How can a small protein grip a surface where nonpolar side chains lie among charged groups and exposed backbone? It must cover the greasy patches while compensating any polar group that it takes away from water. This is the problem posed here by the small subunit of anthranilate 1,2-dioxygenase from Alphaproteobacteria.

Target sequence: MDGAVSIGTDVQFQIERMITDYAHAIDDDRLEMWPEFFTDDCSYRIINRENYAKGRRVGIMDCSSKGMLRDRILALREANVYEPHCYRHLQSGIRIVGDKDGAYQVETSFMIVRTMQEGDMSLFCAGKFIDEIVFEGSLPRFRKRIVVTDSNRIHTLIVIPI

Starting minibinder, 70 residues: MSRRRRRLGIVEREVFDEDGELIAELYAFTPAPGDHIDIQPILYEYDEELLEEGIAEVREEAREVLRRLR

Here is the predicted structure of the unmutated complex.
Amino acid sequence: MDGAVSIGTDVQFQIERMITDYAHAIDDDRLEMWPEFFTDDCSYRIINRENYAKGRRVGIMDCSSKGMLRDRILALREANVYEPHCYRHLQSGIRIVGDKDGAYQVETSFMIVRTMQEGDMSLFCAGKFIDEIVFEGSLPRFRKRIVVTDSNRIHTLIVIPI
Amino acid sequence: MSRRRRRLGIVEREVFDEDGELIAELYAFTPAPGDHIDIQPILYEYDEELLEEGIAEVREEAREVLRRLR
């Protein structure tokens, strides 16, 4: 047949690798790669834990296409003025929790340390990624990524994506 | 080196509840040279109807500004 990967360890590995590569791309300032981890019709959302659990629709970031993701990185590179900083993603507990209509439901725990140019290092964000991942050919891509933050008090604009 | 301000929005709007309490600040950006309007709320309280109304208003205002810049 078409040589499809059987569900199990190979699919798990490819998903884990993409999630890992995503974090490294952001942390290494390869932000132009960020939209390329997504499908064309993707969504990307940041919402706090309480609002997510209550099914609330308004988050602190809502992008509804790859074009919007690309525009965000373009703005960051060409127009935005912000205090220089970097992230360090620490991720664990990558878990495929379902499979529906060729889309894998995946959860990942995360923590981000933010380091400012002057050296201030802080726990910026901790939470869970709730993902819908599809394979385009043999390559996994996010169709949906929801960043569920544990804190409901992010009182600053987010420049570098999580 | 005092570089830096956070990203400047094209349109800013504050959302208040009926008691006059601030519940959100809404920032609408059009990344130059991109085309998409990006809405980033800073949330203090949650009222979905007021937030969605504010987001729709700031989005329309941002579209008008973008048309004038082009």

The structures and binding outcomes that follow are all computed predictions, not measurements. Each candidate carries one or more swaps made in the working design, the best binder so far.

The first candidate combines Arg7→Asp, Tyr46→Glu and Glu52→Trp, and predicted affinity falls sharply. Originally, Tyr46 rests against target Asn51, Arg56 and Val58 and hydrogen-bonds to the backbone of Arg57 and Val58. Binder Glu52 forms a salt bridge with target Arg57, while Arg7 grazes target Val81. The candidate cannot be placed reliably, so its new contacts are unknown.

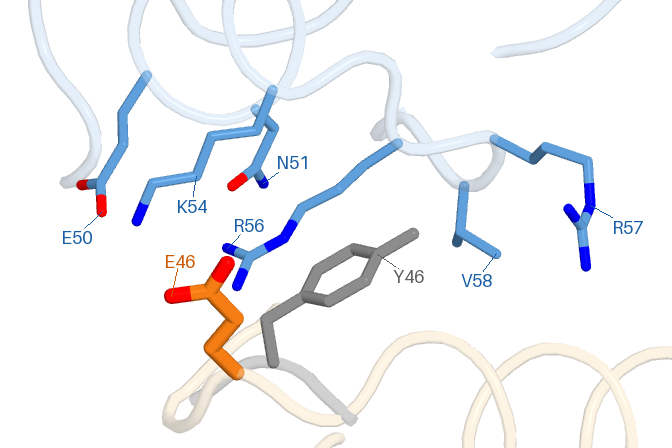
Tyr46→Glu is overlaid on the earlier pose, with the old side chain gray, the new one orange, and target residues including Asn51, Arg56, Arg57 and Val58 blue. Only one of the repeated predictions is pictured each time, with dashes for its possible hydrogen bonds; the description keeps to bonds found in a majority of the models.

Leu43→Ile is predicted to destabilize the complex. Leucine lies against target Ile60, whereas isoleucine only brushes Val58, and binder His36 loses its backbone hydrogen bond to target Asp71. Because the two side chains are isomers, the likely cause is shape: isoleucine branches closer to the backbone.

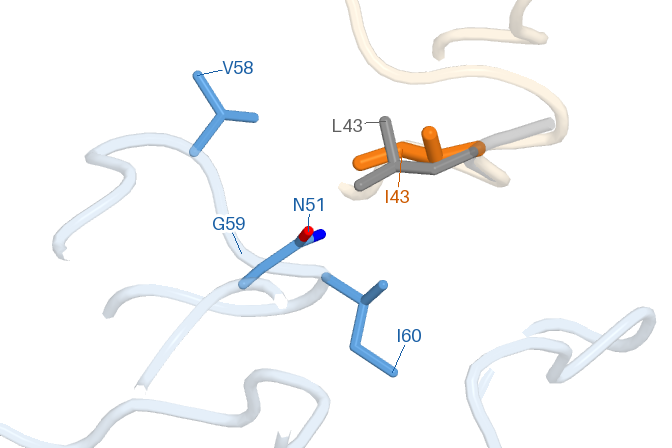
Leu43→Ile is shown beside target Val58 and Ile60.

With Arg5→Asp, Leu43→Glu and Ile55→Arg, predicted binding is greatly reduced. Position 43 trades its contact with target Ile60 for a hydrogen bond to Asn51, and position 55 nearly lets go of target Val58. Position 5 has no lasting contact either way, but binder His36 and Ile42 lose some of theirs. Placing charges against nonpolar surface plausibly costs more than the new bond repays.

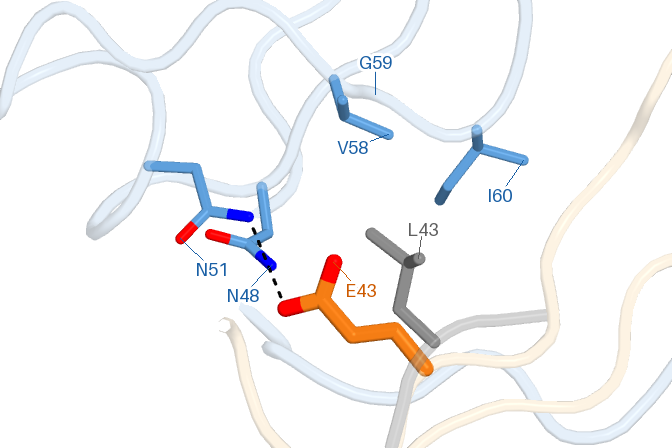
Leu43→Glu is shown with target Asn51, Val58 and Ile60.

A candidate bearing Arg7→Ser and Tyr46→Trp is predicted to bind far more weakly. No trustworthy pose emerges. The larger ring may not fit where tyrosine meets target Asn51, Arg56 and Val58, although an effect of losing Arg7 cannot be excluded.

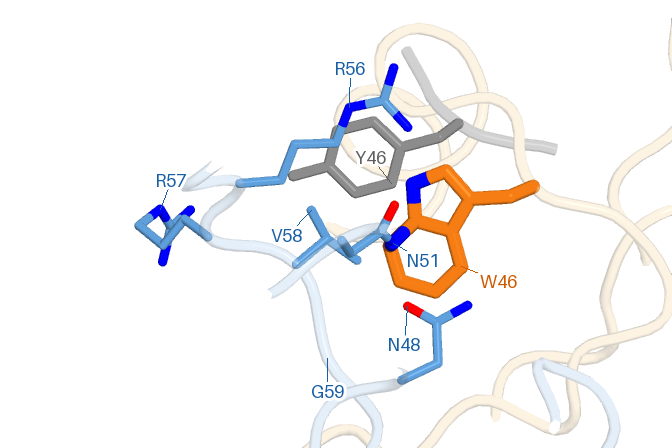
Tyr46→Trp appears among target Asn51, Arg56, Arg57 and Val58.

Tyr44→Thr lowers predicted affinity. Tyrosine leans on target His155, which the short threonine apparently cannot reach. Added packing between binder Asp38 and target Arg72 does not make up the difference.

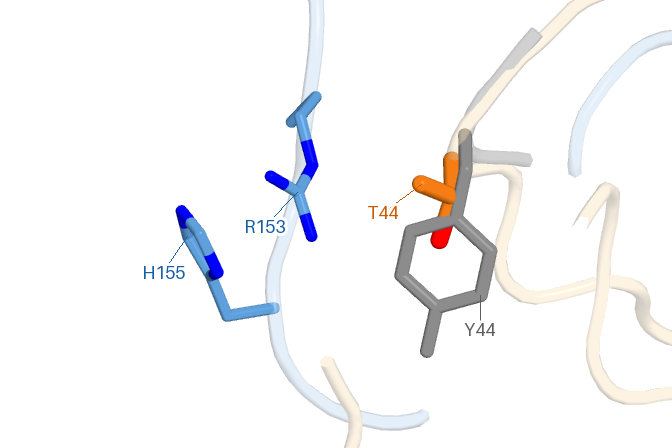
Tyr44→Thr is drawn with target Arg153 and His155.

When His36→Tyr accompanies Pro41→Ala, predicted binding is essentially unchanged. Tyrosine covers target Gly67, Met68 and Asp71 as histidine does, but forfeits the hydrogen bonds to Asp71. Alanine, which unlike proline has a backbone NH, replaces packing against target Gly59 and Ile60 with a backbone-to-backbone hydrogen bond to Ile60. Gains and losses may cancel, and neither swap is kept.

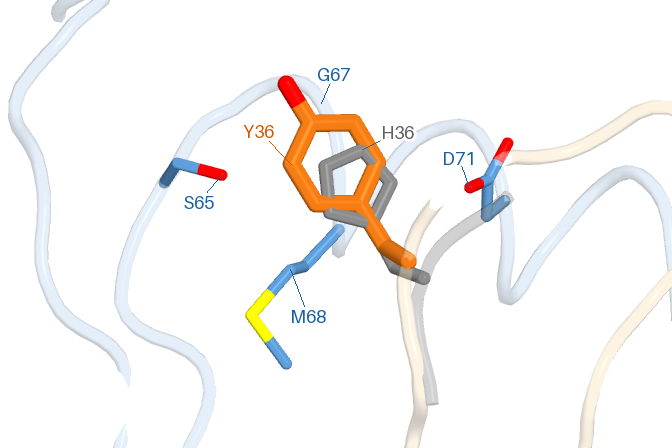
His36→Tyr is shown beside target Gly67, Met68 and Asp71.

Together, Arg5→Phe, Tyr27→Arg and Tyr46→Asp are predicted to destabilize the complex severely. The swaps remove both the ring that covers target Leu157 and the ring beside target Arg56 and Val58, and the resulting pose is too uncertain to interpret. Tyr46 is again implicated, though not isolated.

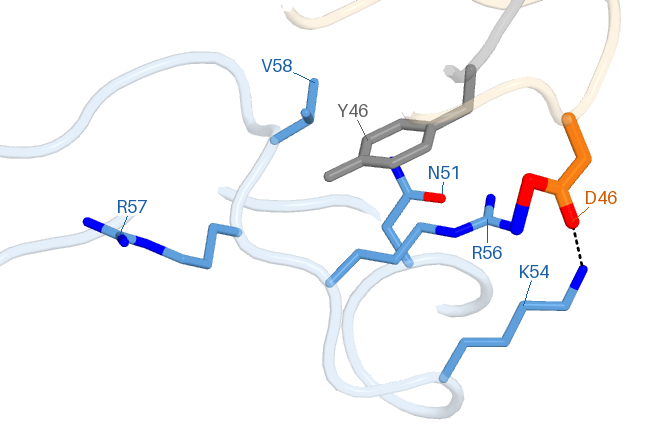
Tyr46→Asp appears with target Asn51, Arg56, Arg57 and Val58.

The Ile42→Val candidate is predicted to bind more weakly. Isoleucine fits against target His155, Thr156 and Leu157; valine, one carbon smaller, merely skims Ile154, His155 and Leu157. The backbone hydrogen bond from binder His36 to target Asp71 also disappears. This target loop seems to need the full reach of isoleucine.

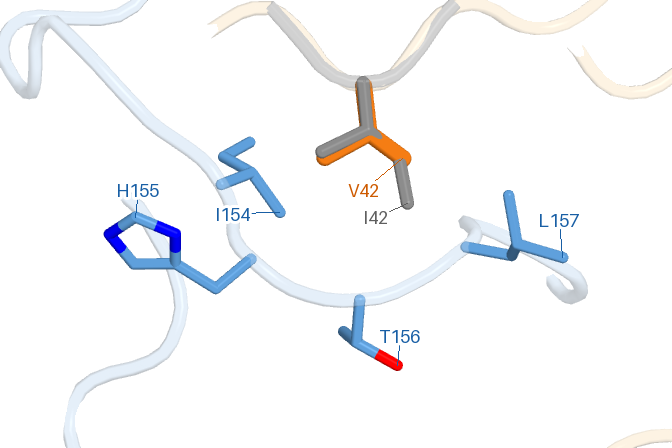
Ile42→Val is shown against target Ile154 through Leu157.

With Gly34→Leu, predicted affinity falls. Glycine scarcely meets target Asp71, while leucine packs against both Asp71 and Leu74, so the contacts do not explain the loss. Perhaps this binder loop needs a backbone shape that glycine adopts more easily.

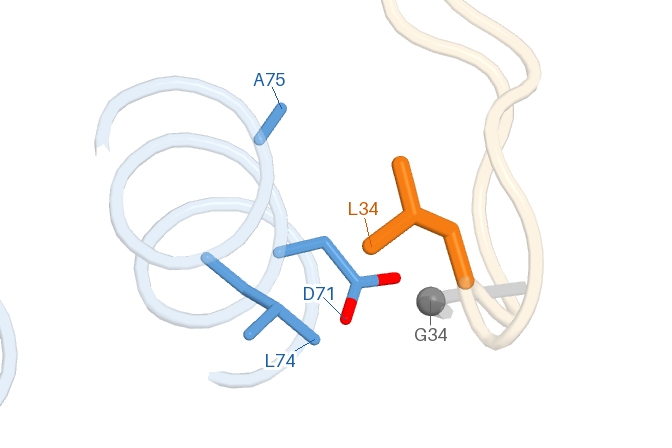
Gly34→Leu is drawn near target Asp71, Leu74 and Ala75.

Tyr27→Val reduces predicted binding. Both residues touch target Leu157, and binder Tyr44 even gains a backbone hydrogen bond to target Arg153. The contacts offer no clear cause, although a broad ring may shield the leucine better than valine can.

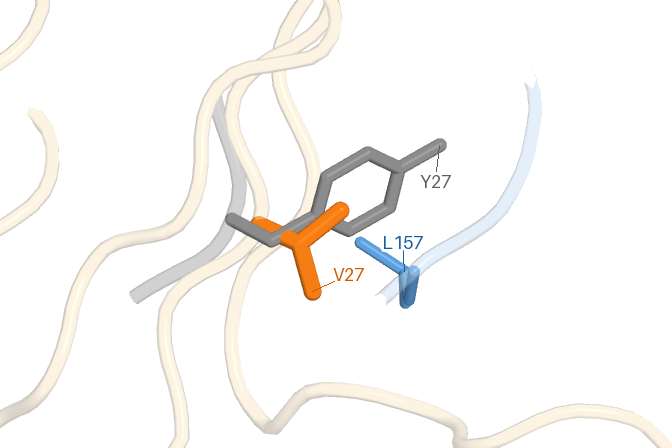
Tyr27→Val is shown beside target Leu157.

Pairing Arg6→Gly with Pro41→Leu is predicted to stabilize the complex. Leu41 keeps proline's contact with target Ile60 and adds a hydrogen bond between their backbones, while position 6 gives up glancing contacts with target Val81 and Tyr82. Elsewhere, binder Gln40 gains target Met61, and binder Ile55 loses target Val58. Backbone pairing combined with nonpolar packing is a plausible benefit, but Gly6 may also contribute. Both swaps enter the working design.

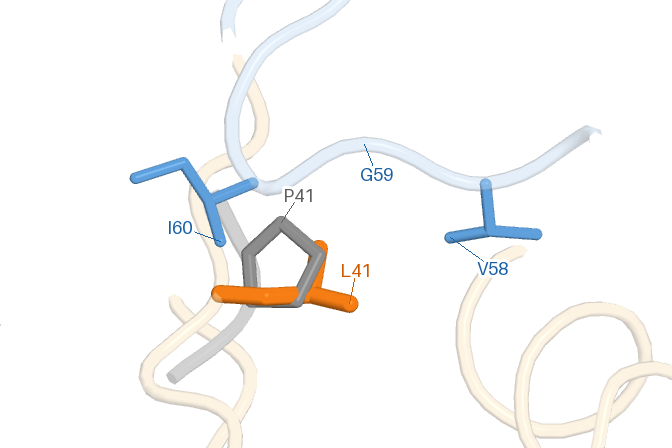
Pro41→Leu appears alongside target Val58, Gly59 and Ile60.

Ala32→Leu leaves predicted binding about the same. This loop position exchanges faint contacts with target Leu74 and Glu78 for equally faint ones with Ala75 and Ala79, while binder Leu8 loses target Ala79 and Val81. The extra bulk seems to find little to cover and is not retained.

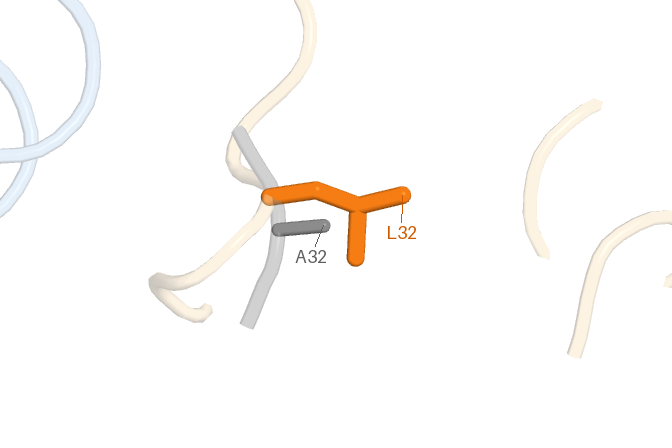
Ala32→Leu is shown with no target residue near enough to draw.

After His36→Gln, predicted affinity falls. Glutamine holds on to target Met68 but loses histidine's packing against Gly67 and Asp71 and its hydrogen bonds to Asp71. The binder also shifts, separating its Leu8 from target Ala79 and Val81 and its Phe29 from target Leu157. Given the earlier tolerance of tyrosine, a flat ring may be what suits this helix surface.

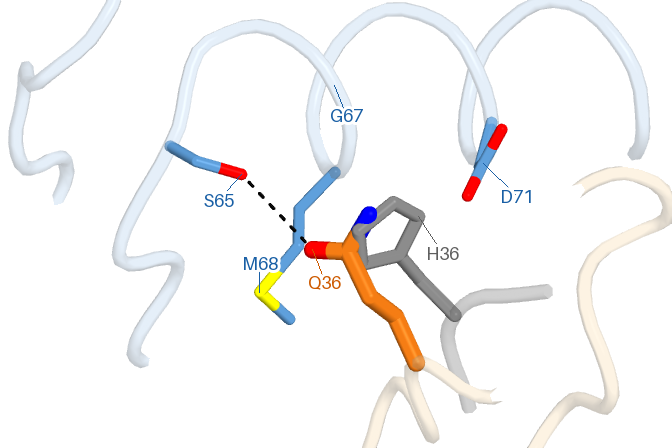
His36→Gln is drawn with target Gly67, Met68 and Asp71.

The Pro31→Val candidate is predicted to bind more tightly. In the working design, proline only grazes target Asp71 and Ala75; valine settles against both and reaches Leu74, although binder Leu8 loses target Val81. Valine probably fills the space better, and its branched side chain is well suited to a strand. The swap is carried forward.

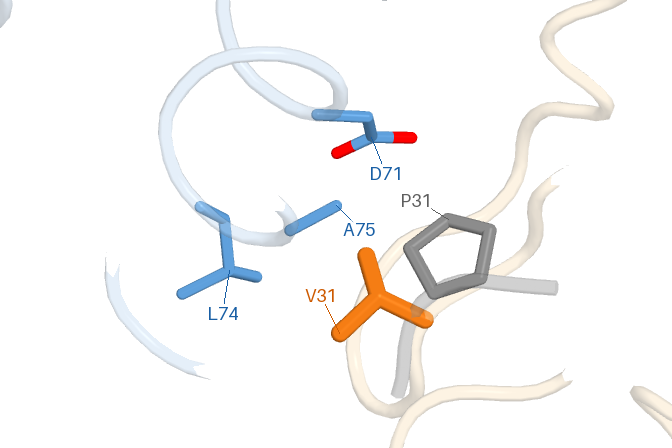
Pro31→Val is shown against target Asp71, Leu74 and Ala75.

With Leu8→Val, Asp38→Asn and Glu52→Leu, predicted affinity rises. Val8 keeps target Ala75 and Ala79 and adds Glu78. Position 38 gives up a salt bridge with target Arg72 to lie against Met68 and hydrogen-bond to its backbone. Position 52 trades a salt bridge with target Arg57 for nonpolar contact with Val58. Exposed ion pairs compete with water, which may explain why these can be spared, but no single swap can take the credit. All three join the working design.

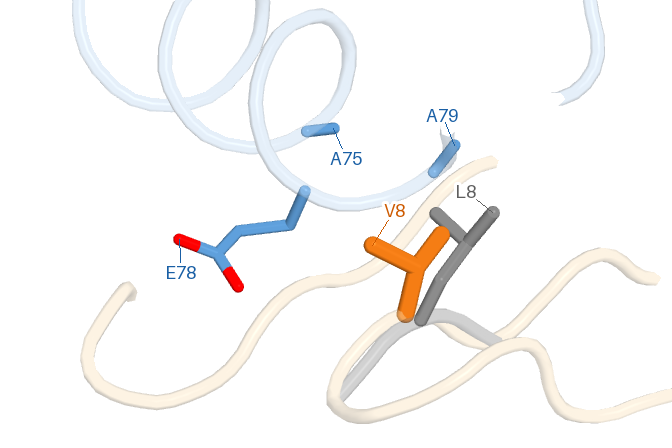
Leu8→Val appears beside target Ala75, Glu78 and Ala79.

Combining His36→Tyr with Leu41→Ala makes no appreciable difference to predicted binding. Tyrosine preserves the contacts with target Gly67, Met68 and Asp71, including the backbone hydrogen bond. Alanine keeps the backbone bond to target Ile60; binder positions 41 and 43 stop packing against that residue, and Gln40 takes up contact with it. Leucine's bulk thus seems dispensable in this setting. The working design stays as it is.

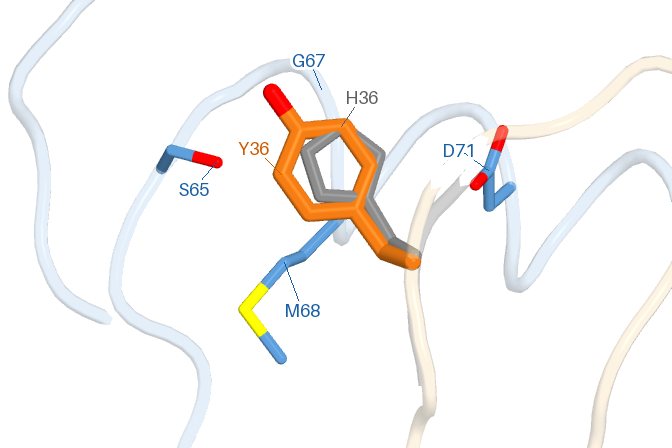
His36→Tyr is shown with target Ser65, Gly67, Met68 and Asp71.

The best design overall carries Arg6→Gly, Leu8→Val, Pro31→Val, Asp38→Asn, Pro41→Leu and Glu52→Leu. It is predicted to bind far more tightly than the starting design, through a confidently modelled interface.

Final sequence: MSRRRGRVGIVEREVFDEDGELIAELYAFTVAPGDHINIQLILYEYDEELLLEGIAEVREEAREVLRRLR

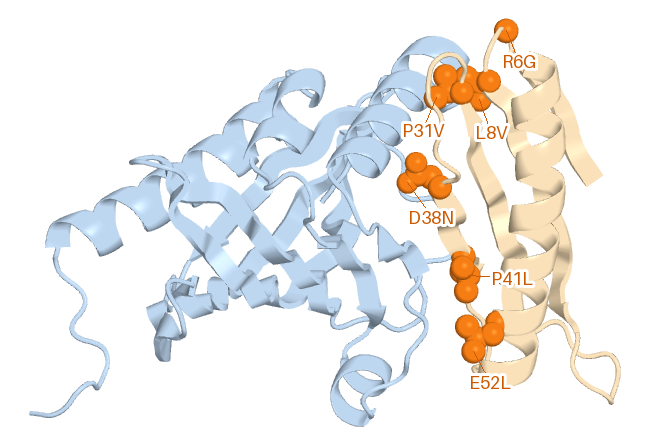
The whole final complex is shown with the target pale blue, the binder pale orange, and side chains that differ from the start as orange spheres.

The predictions favor a binder that fits three parts of this target closely. Along target Arg56 to Ile60, they favor a backbone NH at binder position 41, leucine at 43 and tyrosine at 46, with binder Leu51, Leu52 and Ile55 around target Val58 and binder Glu48 paired with target Arg57. Along target Gly67 to Ala79, they favor valine at binder position 31, glycine at 34 and a ring at 36; Val8 and Asn38, like Leu52, are supported only as part of a group. At target His155 to Leu157, they favor binder Ile42 and tyrosines at 27 and 44 over the smaller residues tried.

The same predictions argue against trimming those side chains, moving the branch at 43, or putting leucine at 34 or glutamine at 36. On the evidence of combined swaps, they also discourage replacing Tyr46 or placing charges at 43 and 55. What they favor overall is well-fitted nonpolar packing, supported by hydrogen bonds to the target's backbone.